Engineer: The target is a 4-hydroxybenzoyl-CoA thioesterase from Bacteroidota.

Target sequence: MKRFEYFHTVTFEETNVVGNVYFSNYVKWQGTCREHFLLEKTPQVLQDMENGLALVTLGCSCNYVGELHAFDKVLIAMYLISISQNKLKLKFEYFRGENIVAQGTHEIGFFTRKEERLHPTHIPEYIVSELSFYTLAE

Starting binder sequence: GHFEYRPSRAQIRDFIERNAEEAEELKDLVLAFVPNNFEAEVEAEHDAIMAENGGEVTDDAIDRLLDLIEEVTEEEEELEAAQ

Structure prediction before any mutation:
Amino acid sequence: MKRFEYFHTVTFEETNVVGNVYFSNYVKWQGTCREHFLLEKTPQVLQDMENGLALVTLGCSCNYVGELHAFDKVLIAMYLISISQNKLKLKFEYFRGENIVAQGTHEIGFFTRKEERLHPTHIPEYIVSELSFYTLAE
Amino acid sequence: GHFEYRPSRAQIRDFIERNAEEAEELKDLVLAFVPNNFEAEVEAEHDAIMAENGGEVTDDAIDRLLDLIEEVTEEEEELEAAQ
């Protein structure tokens, strides 16, 4: 099973007064992980974005089952759930060591910008091809 | 704990209004917010609305399509919960 892995060390500013990571940071990490994937595996997207390609977040979710604290090392694993039309859906699993502490989803729409307006467009084939290696088994 | 975000009705309306001037653009943008299982149904309703009003993108047409997006999104959530 192939997954894209992003490692994050929790910072003090990401925690609340009781020491737990504030829930919105998990969602922020979905965006960070996705961006690392794009830069590392599909760097062509940077040029396409300069030429009008836009990625719009259409939704996201996170279920929290364990706690994280400052300086915990978190593995964030990303998988492809599905691709359809101009949209894709990603799954995220969050690990502290071998223990899962959260799971989430993230949905992205692909658009092209023409004269300040956005039009749905097909996901670039080089992104589809690369993401296919990360398809969620089962 | 659970967190979930989806664009609100107002955010979707604003996105559509900024980006669609013609009936075909409206259709494309509406379908971007619709679950896959419901795309054919929503497309058919869009086409019916456009046939009623001569293809004009009106506030009433947008309101009706936003109602439909909400209905099919709720229905999809119910189907997923049943699995």

Analyst: Nothing here is measured; every structure and every effect on binding is a computed prediction.

Engineer: In the first trial, with aspartate in place of the binder's Asn19, how does binding compare with the starting design, our reference?

Analyst: It is predicted to bind worse. Asn19, in the binder's first helix, packs against the target's Leu118 and hydrogen-bonds to its backbone. Aspartate does the same and also touches Arg117, so no lost contact explains the drop. A negative charge may be costly to tuck in here, near the target's Glu116.

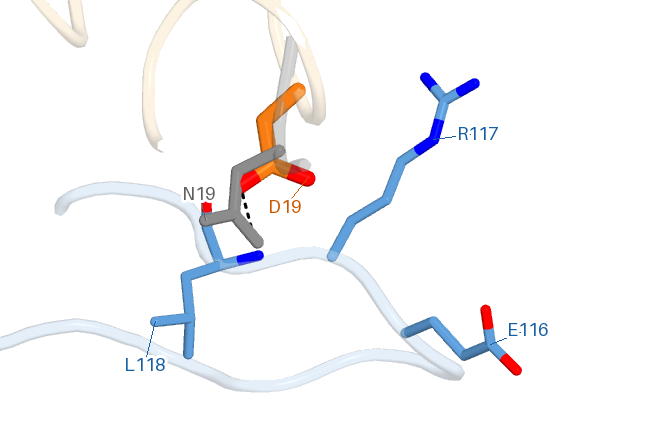
Aspartate (orange) in place of the binder's Asn19 (gray), with the target's Glu116, Arg117 and Leu118 in blue. These views use one predicted model apiece and draw its polar contacts as dashes; a bond that most other predictions lack is treated as absent in the text.

Engineer: Does proline in place of the binder's Glu21 leave binding intact?

Analyst: Yes, predicted binding is essentially untouched, and the reference stays. This loop glutamate lies against the target's Arg117 and forms a salt bridge with it. Proline keeps only the packing, and the binder's His2 also stops packing against the target's Asn63. The salt bridge appears dispensable, as exposed ones often are.

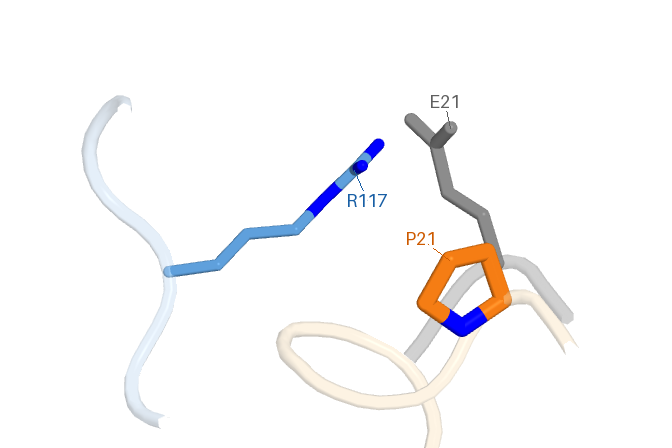
Proline in place of the binder's Glu21, beside the target's Arg117.

Engineer: How does binding shift, if at all, with tryptophan in place of the binder's Tyr5?

Analyst: It shifts upward in the prediction, and this becomes the reference. Tyr5 sits in the binder's opening strand, pairing backbone to backbone with the target's Cys60 and packing against it. Tryptophan preserves both and extends over Thr57 and Gly59. Glycine has no side chain, so it probably leaves a flat patch that the broader ring covers well.

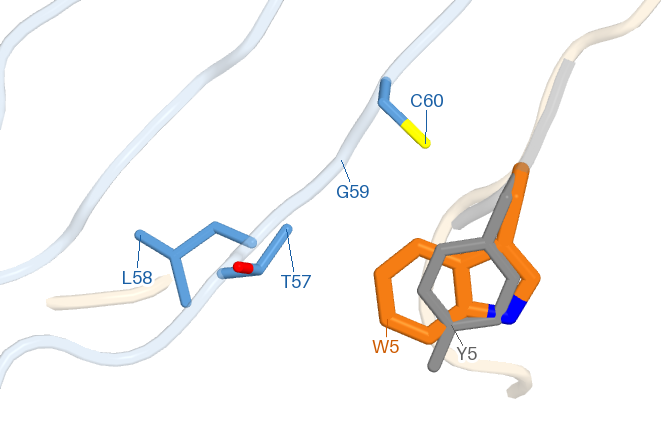
Tryptophan in place of the binder's Tyr5, with the target's Thr57, Leu58, Gly59 and Cys60.

Engineer: Would you classify binding with alanine in place of the binder's Arg6 as increased, decreased or unchanged?

Analyst: Decreased, as modelled. Arg6, in the loop after that strand, forms a salt bridge with the target's Glu107 while sitting near the like-charged Lys89. Alanine removes both interactions and only grazes Leu58 and Gly59. The attraction seems to be worth more than the repulsion costs.

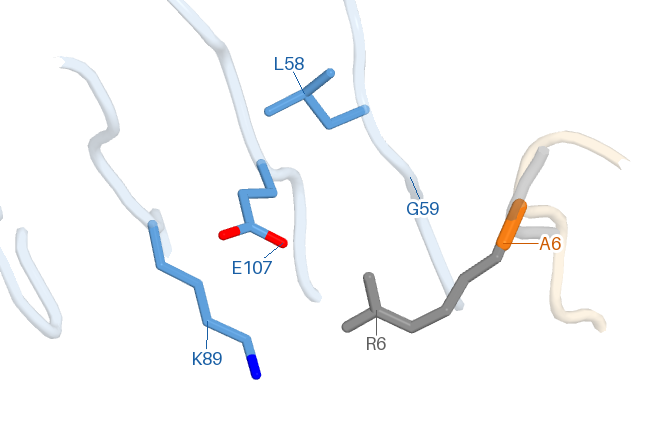
Alanine in place of the binder's Arg6, with the target's Leu58, Gly59, Lys89 and Glu107.

Engineer: Would ordering arginine in place of the binder's Glu25 give me a better binder?

Analyst: No, I would expect a worse one. Glu25, in the second helix, only brushes the target's Arg117 and His119. Arginine packs against His119 and hydrogen-bonds to it, so the contacts alone look better. One possible cost is the charge reversal, which puts a positive group near the target's Arg117.

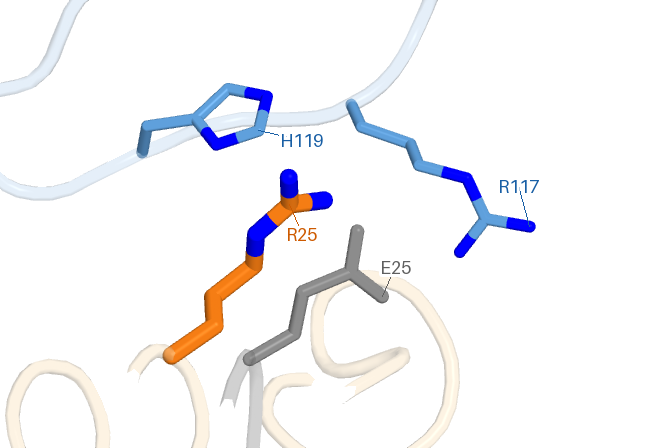
Arginine in place of the binder's Glu25, near the target's Arg117 and His119.

Engineer: With leucine in place of the binder's Phe15, how does binding compare with the reference?

Analyst: It is predicted to be weaker. From the first helix, Phe15 rests on the target's Phe111 and Leu118, a hydrophobic patch. Leucine is also nonpolar but has less reach, losing Phe111 and hardly meeting Leu118. In this design, the patch is probably left underfilled.

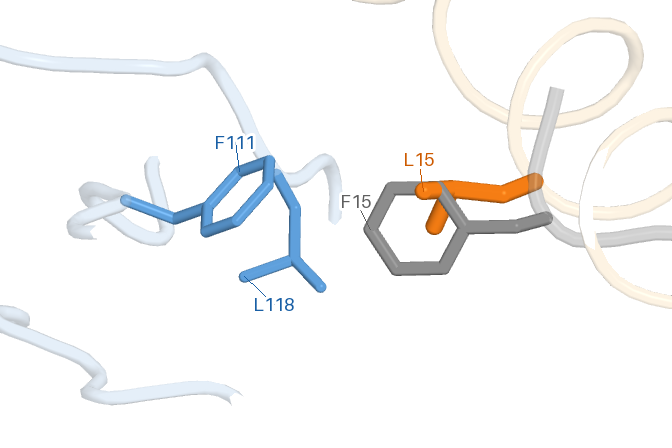
Leucine in place of the binder's Phe15, with the target's Phe111 and Leu118.

Engineer: Is binding still intact with isoleucine in place of the binder's Pro7?

Analyst: Yes, it is essentially the same in the prediction. In the reference, this loop proline makes only glancing contact with the target's Leu58. Isoleucine packs against Leu58 and, having the amide hydrogen that proline lacks, makes a backbone hydrogen bond with it. The binder's Trp5 reaches Leu58 too. Losing proline's rigidity may offset these gains, and Pro7 stays.

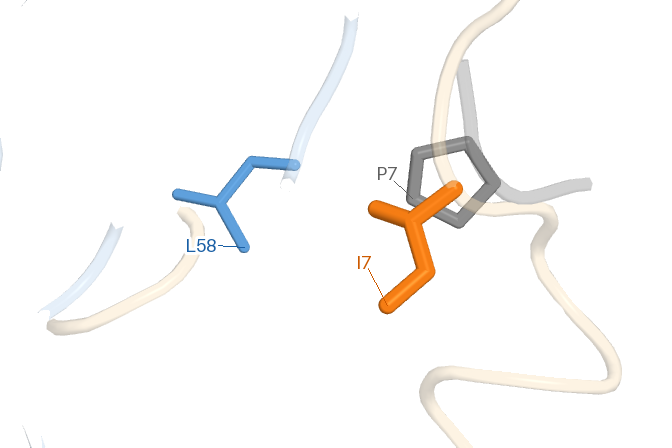
Isoleucine in place of the binder's Pro7, beside the target's Leu58.

Engineer: Can you tell me whether binding shifts with tyrosine in place of the binder's Phe15?

Analyst: Computed binding shifts downward. Phenylalanine touches both Phe111 and Leu118 on the target, whereas tyrosine holds only Phe111. The added hydroxyl may be hard to accommodate on this nonpolar surface, nudging the ring off Leu118.

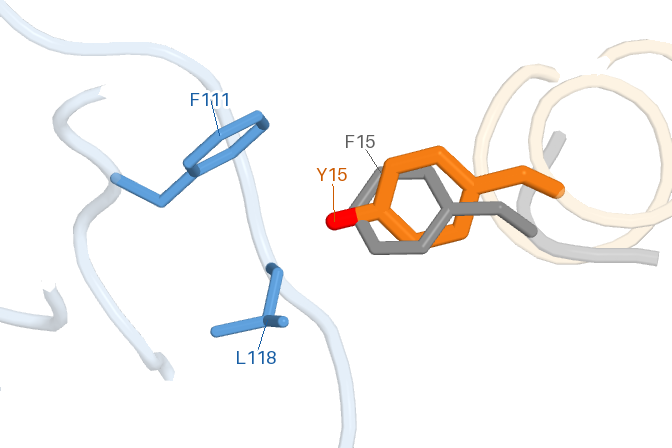
Tyrosine in place of the binder's Phe15, with the target's Phe111 and Leu118.

Engineer: Is binding increased, decreased or unchanged by tyrosine in place of the binder's Asn19?

Analyst: Sharply decreased, in the prediction. Asparagine fits against the target's Leu118 and hydrogen-bonds to its backbone. With tyrosine, the binder cannot be placed reliably, so there are no new contacts to interpret. Taken with the aspartate trial, this suggests a site that prefers a small, neutral, polar side chain.

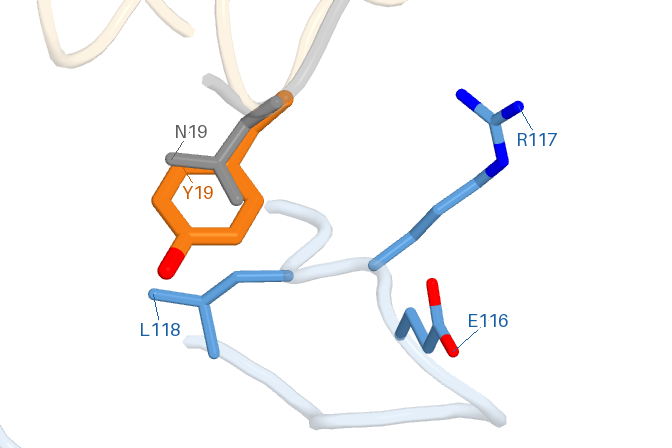
Tyrosine in place of the binder's Asn19, with the target's Glu116, Arg117 and Leu118.

Engineer: If I order histidine in place of the binder's Phe15, do I get a better binder?

Analyst: No, a worse one is predicted. Histidine keeps the packing against the target's Leu118 but gives up Phe111. Its smaller, more polar ring is probably a poor match for the patch. So far, only phenylalanine spans both target residues.

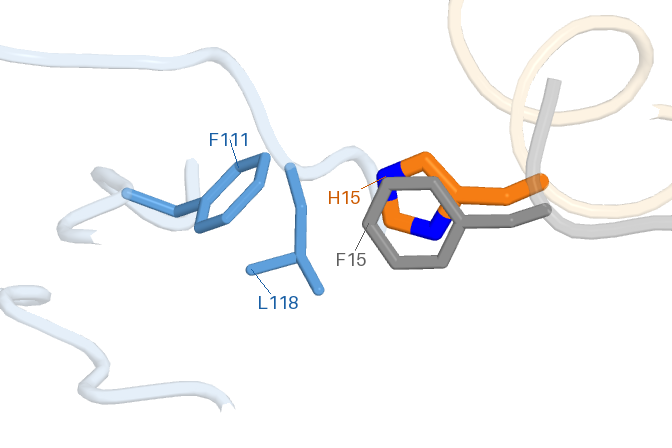
Histidine in place of the binder's Phe15, with the target's Phe111 and Leu118.

Engineer: How does tyrosine in place of the binder's Phe33 compare with the reference?

Analyst: It binds worse, as modelled. Either ring packs from the second helix onto the target's Leu58, but with tyrosine the binder's Asn36 loses its hydrogen bond to the target's Ser84. The hydroxyl may disturb the local fit, though the contacts leave the cause uncertain.

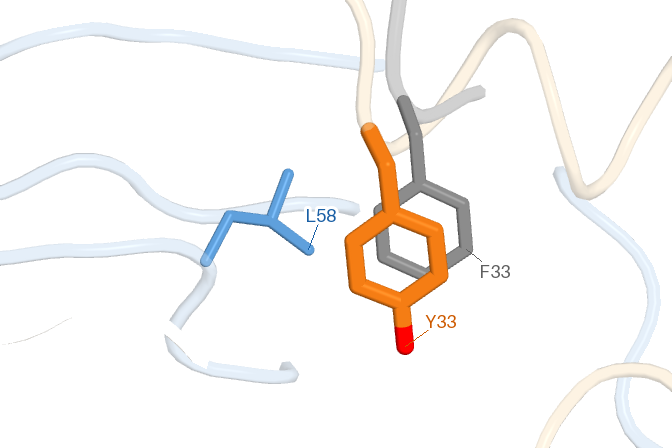
Tyrosine in place of the binder's Phe33, beside the target's Leu58.

Engineer: Does valine in place of the binder's Ala32 leave binding intact?

Analyst: Yes, and it improves predicted binding, so valine joins Trp5 in the reference. Ala32, in the second helix, packs only against the target's Phe111. Valine also reaches Leu58 and Pro120, and a backbone hydrogen bond to Lys87 appears. Its branched side chain seems to fill a hydrophobic hollow that alanine leaves partly empty.

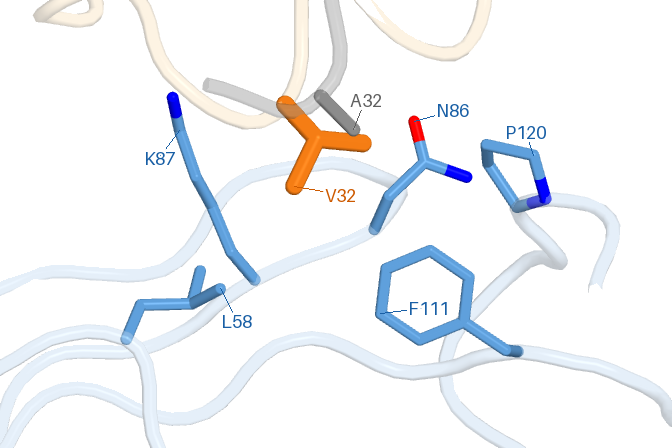
Valine in place of the binder's Ala32, among the target's Leu58, Asn86, Lys87, Phe111 and Pro120.

Engineer: Which way does binding move, if at all, with alanine in place of the binder's Leu29?

Analyst: Downward, by prediction. Leu29, a helical turn before Val32, packs against the target's Pro120, which alanine scarcely reaches. The binder's Trp5 picks up contact with the target's Leu58, but that does not compensate. Position 29 appears to need nonpolar bulk.

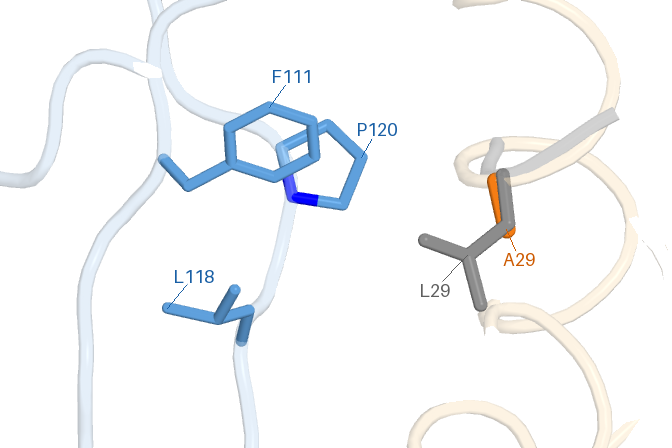
Alanine in place of the binder's Leu29, with the target's Phe111, Leu118 and Pro120.

Engineer: Classify the effect on binding of lysine in place of the binder's Arg18: increased, decreased or unchanged?

Analyst: Predicted binding is unchanged, so Arg18 stays. Both side chains, in the first helix, come only marginally near the target's Arg117. The mutation conserves the charge at the fringe of the interface, where there is probably little to gain or lose.

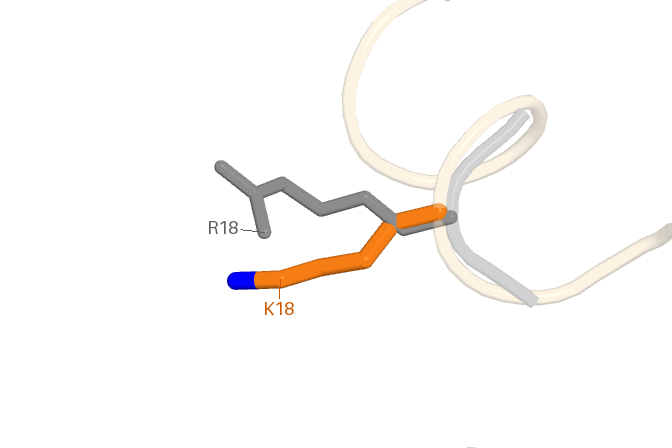
Lysine in place of the binder's Arg18, with no target residue near enough to show.

Engineer: On the present reference, would ordering leucine in place of the binder's Phe15 give me a better binder?

Analyst: No, an equivalent one is expected, and Phe15 stays. Leucine again loses the target's Phe111 and only skims Leu118, while the binder's Pro7 gains packing against the target's Leu58. This mutation lowered predicted binding earlier, and the reference has since changed only by Val32. Valine's packing around the target's Phe111 may make the binder less reliant on Phe15.

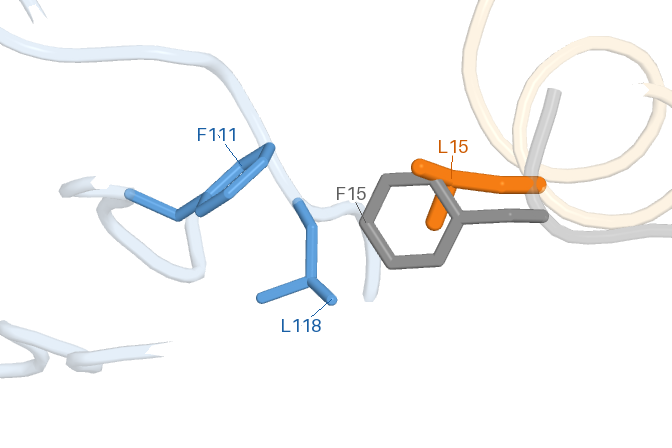
Leucine in place of the binder's Phe15, next to the target's Phe111 and Leu118.

Engineer: With aspartate in place of the binder's Gly1, how does binding compare with the reference?

Analyst: It is predicted to be comparable, and glycine is kept. Gly1 starts the binder's strand by pairing with the backbone of the target's Tyr64. Aspartate retains that hydrogen bond and adds packing against Tyr64. At this chain end, the backbone seems to matter more than the side chain.

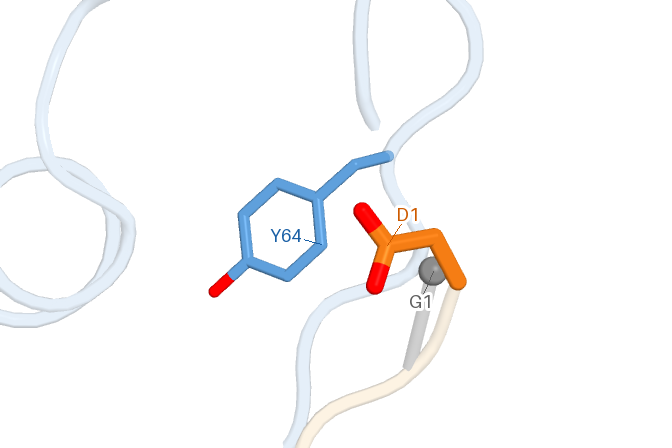
Aspartate in place of the binder's Gly1, beside the target's Tyr64.

Engineer: Does binding hold up with isoleucine in place of the binder's Leu29?

Analyst: Yes, and predicted binding improves, making this the reference. Leucine and isoleucine both pack against the target's Pro120, so the contacts do not explain the gain. They have the same bulk, but isoleucine branches nearer the backbone and may fit more snugly beside the binder's Val32.

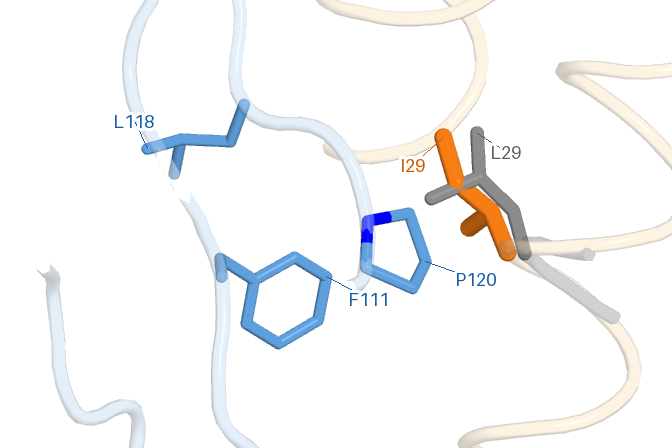
Isoleucine in place of the binder's Leu29, with the target's Phe111, Leu118 and Pro120.

Engineer: Does binding shift with asparagine in place of the binder's Trp5?

Analyst: It shifts downward in the prediction. Asparagine keeps the backbone pairing with the target's Cys60 but loses the packing over Thr57, Gly59 and Cys60. The binder's Pro7 gains contact with the target's Leu58 without making up the loss. Together with the tyrosine comparison, this suggests that broad ring coverage matters here.

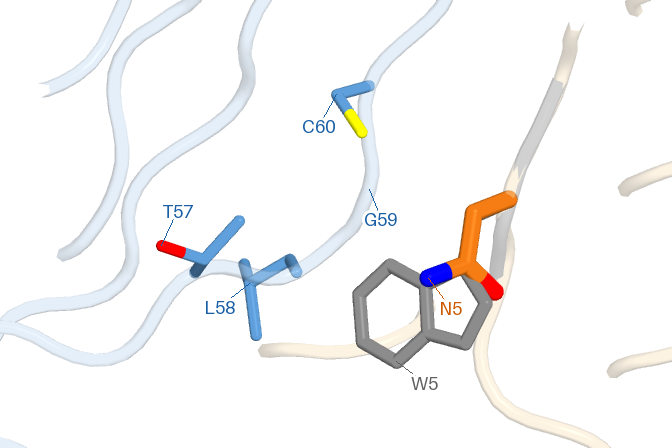
Asparagine in place of the binder's Trp5, with the target's Thr57, Leu58, Gly59 and Cys60.

Engineer: Which design is best overall?

Analyst: The one with tryptophan in place of Tyr5, isoleucine in place of Leu29 and valine in place of Ala32. It is predicted to bind far better than the starting design, with a confidently modelled interface.

Final binder sequence: GHFEWRPSRAQIRDFIERNAEEAEELKDIVLVFVPNNFEAEVEAEHDAIMAENGGEVTDDAIDRLLDLIEEVTEEEEELEAAQ

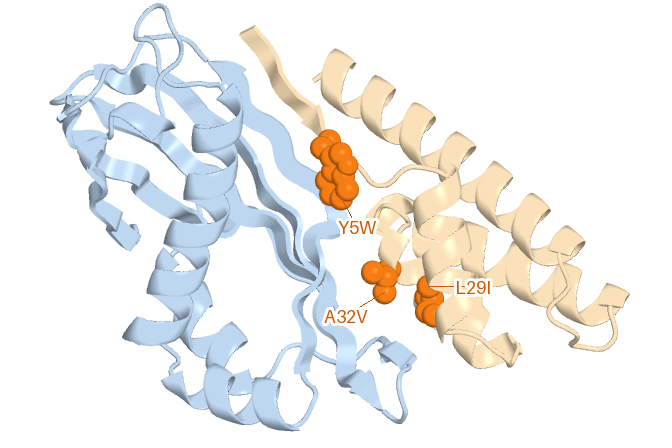
The final complex, with the target in pale blue, the binder in pale orange and the side chains that differ from the start as orange spheres.

Engineer: What does this target want from a binder?

Analyst: The predictions favor a strand that pairs with the target's Cys60, Cys62 and Tyr64. Along it, the binder's Phe3, never varied, packs against the target's Phe23, Val27 and Tyr64. Binder position 5 does best with a broad aromatic ring over the target's Gly59, followed by Arg6 to pair with the target's Glu107.

They also favor close nonpolar packing on the target's Leu58, Phe111, Leu118 and Pro120. The binder supplies this through branched Ile29 and Val32 and through Phe33 and Phe15, though leucine can stand in at 15 once Val32 is present. The binder's small, neutral Asn19 suits the backbone of the target's Leu118, while binder positions 1, 7, 18 and 21 tolerate the substitutions tried.

On the binder, the predictions argue against shrinking positions 5, 6 or 29, polar rings at 15 or 33, arginine at 25, and negative charge or especially a bulky ring at 19. Filling space on the target's nonpolar surfaces is favored over simply adding hydrogen bonds.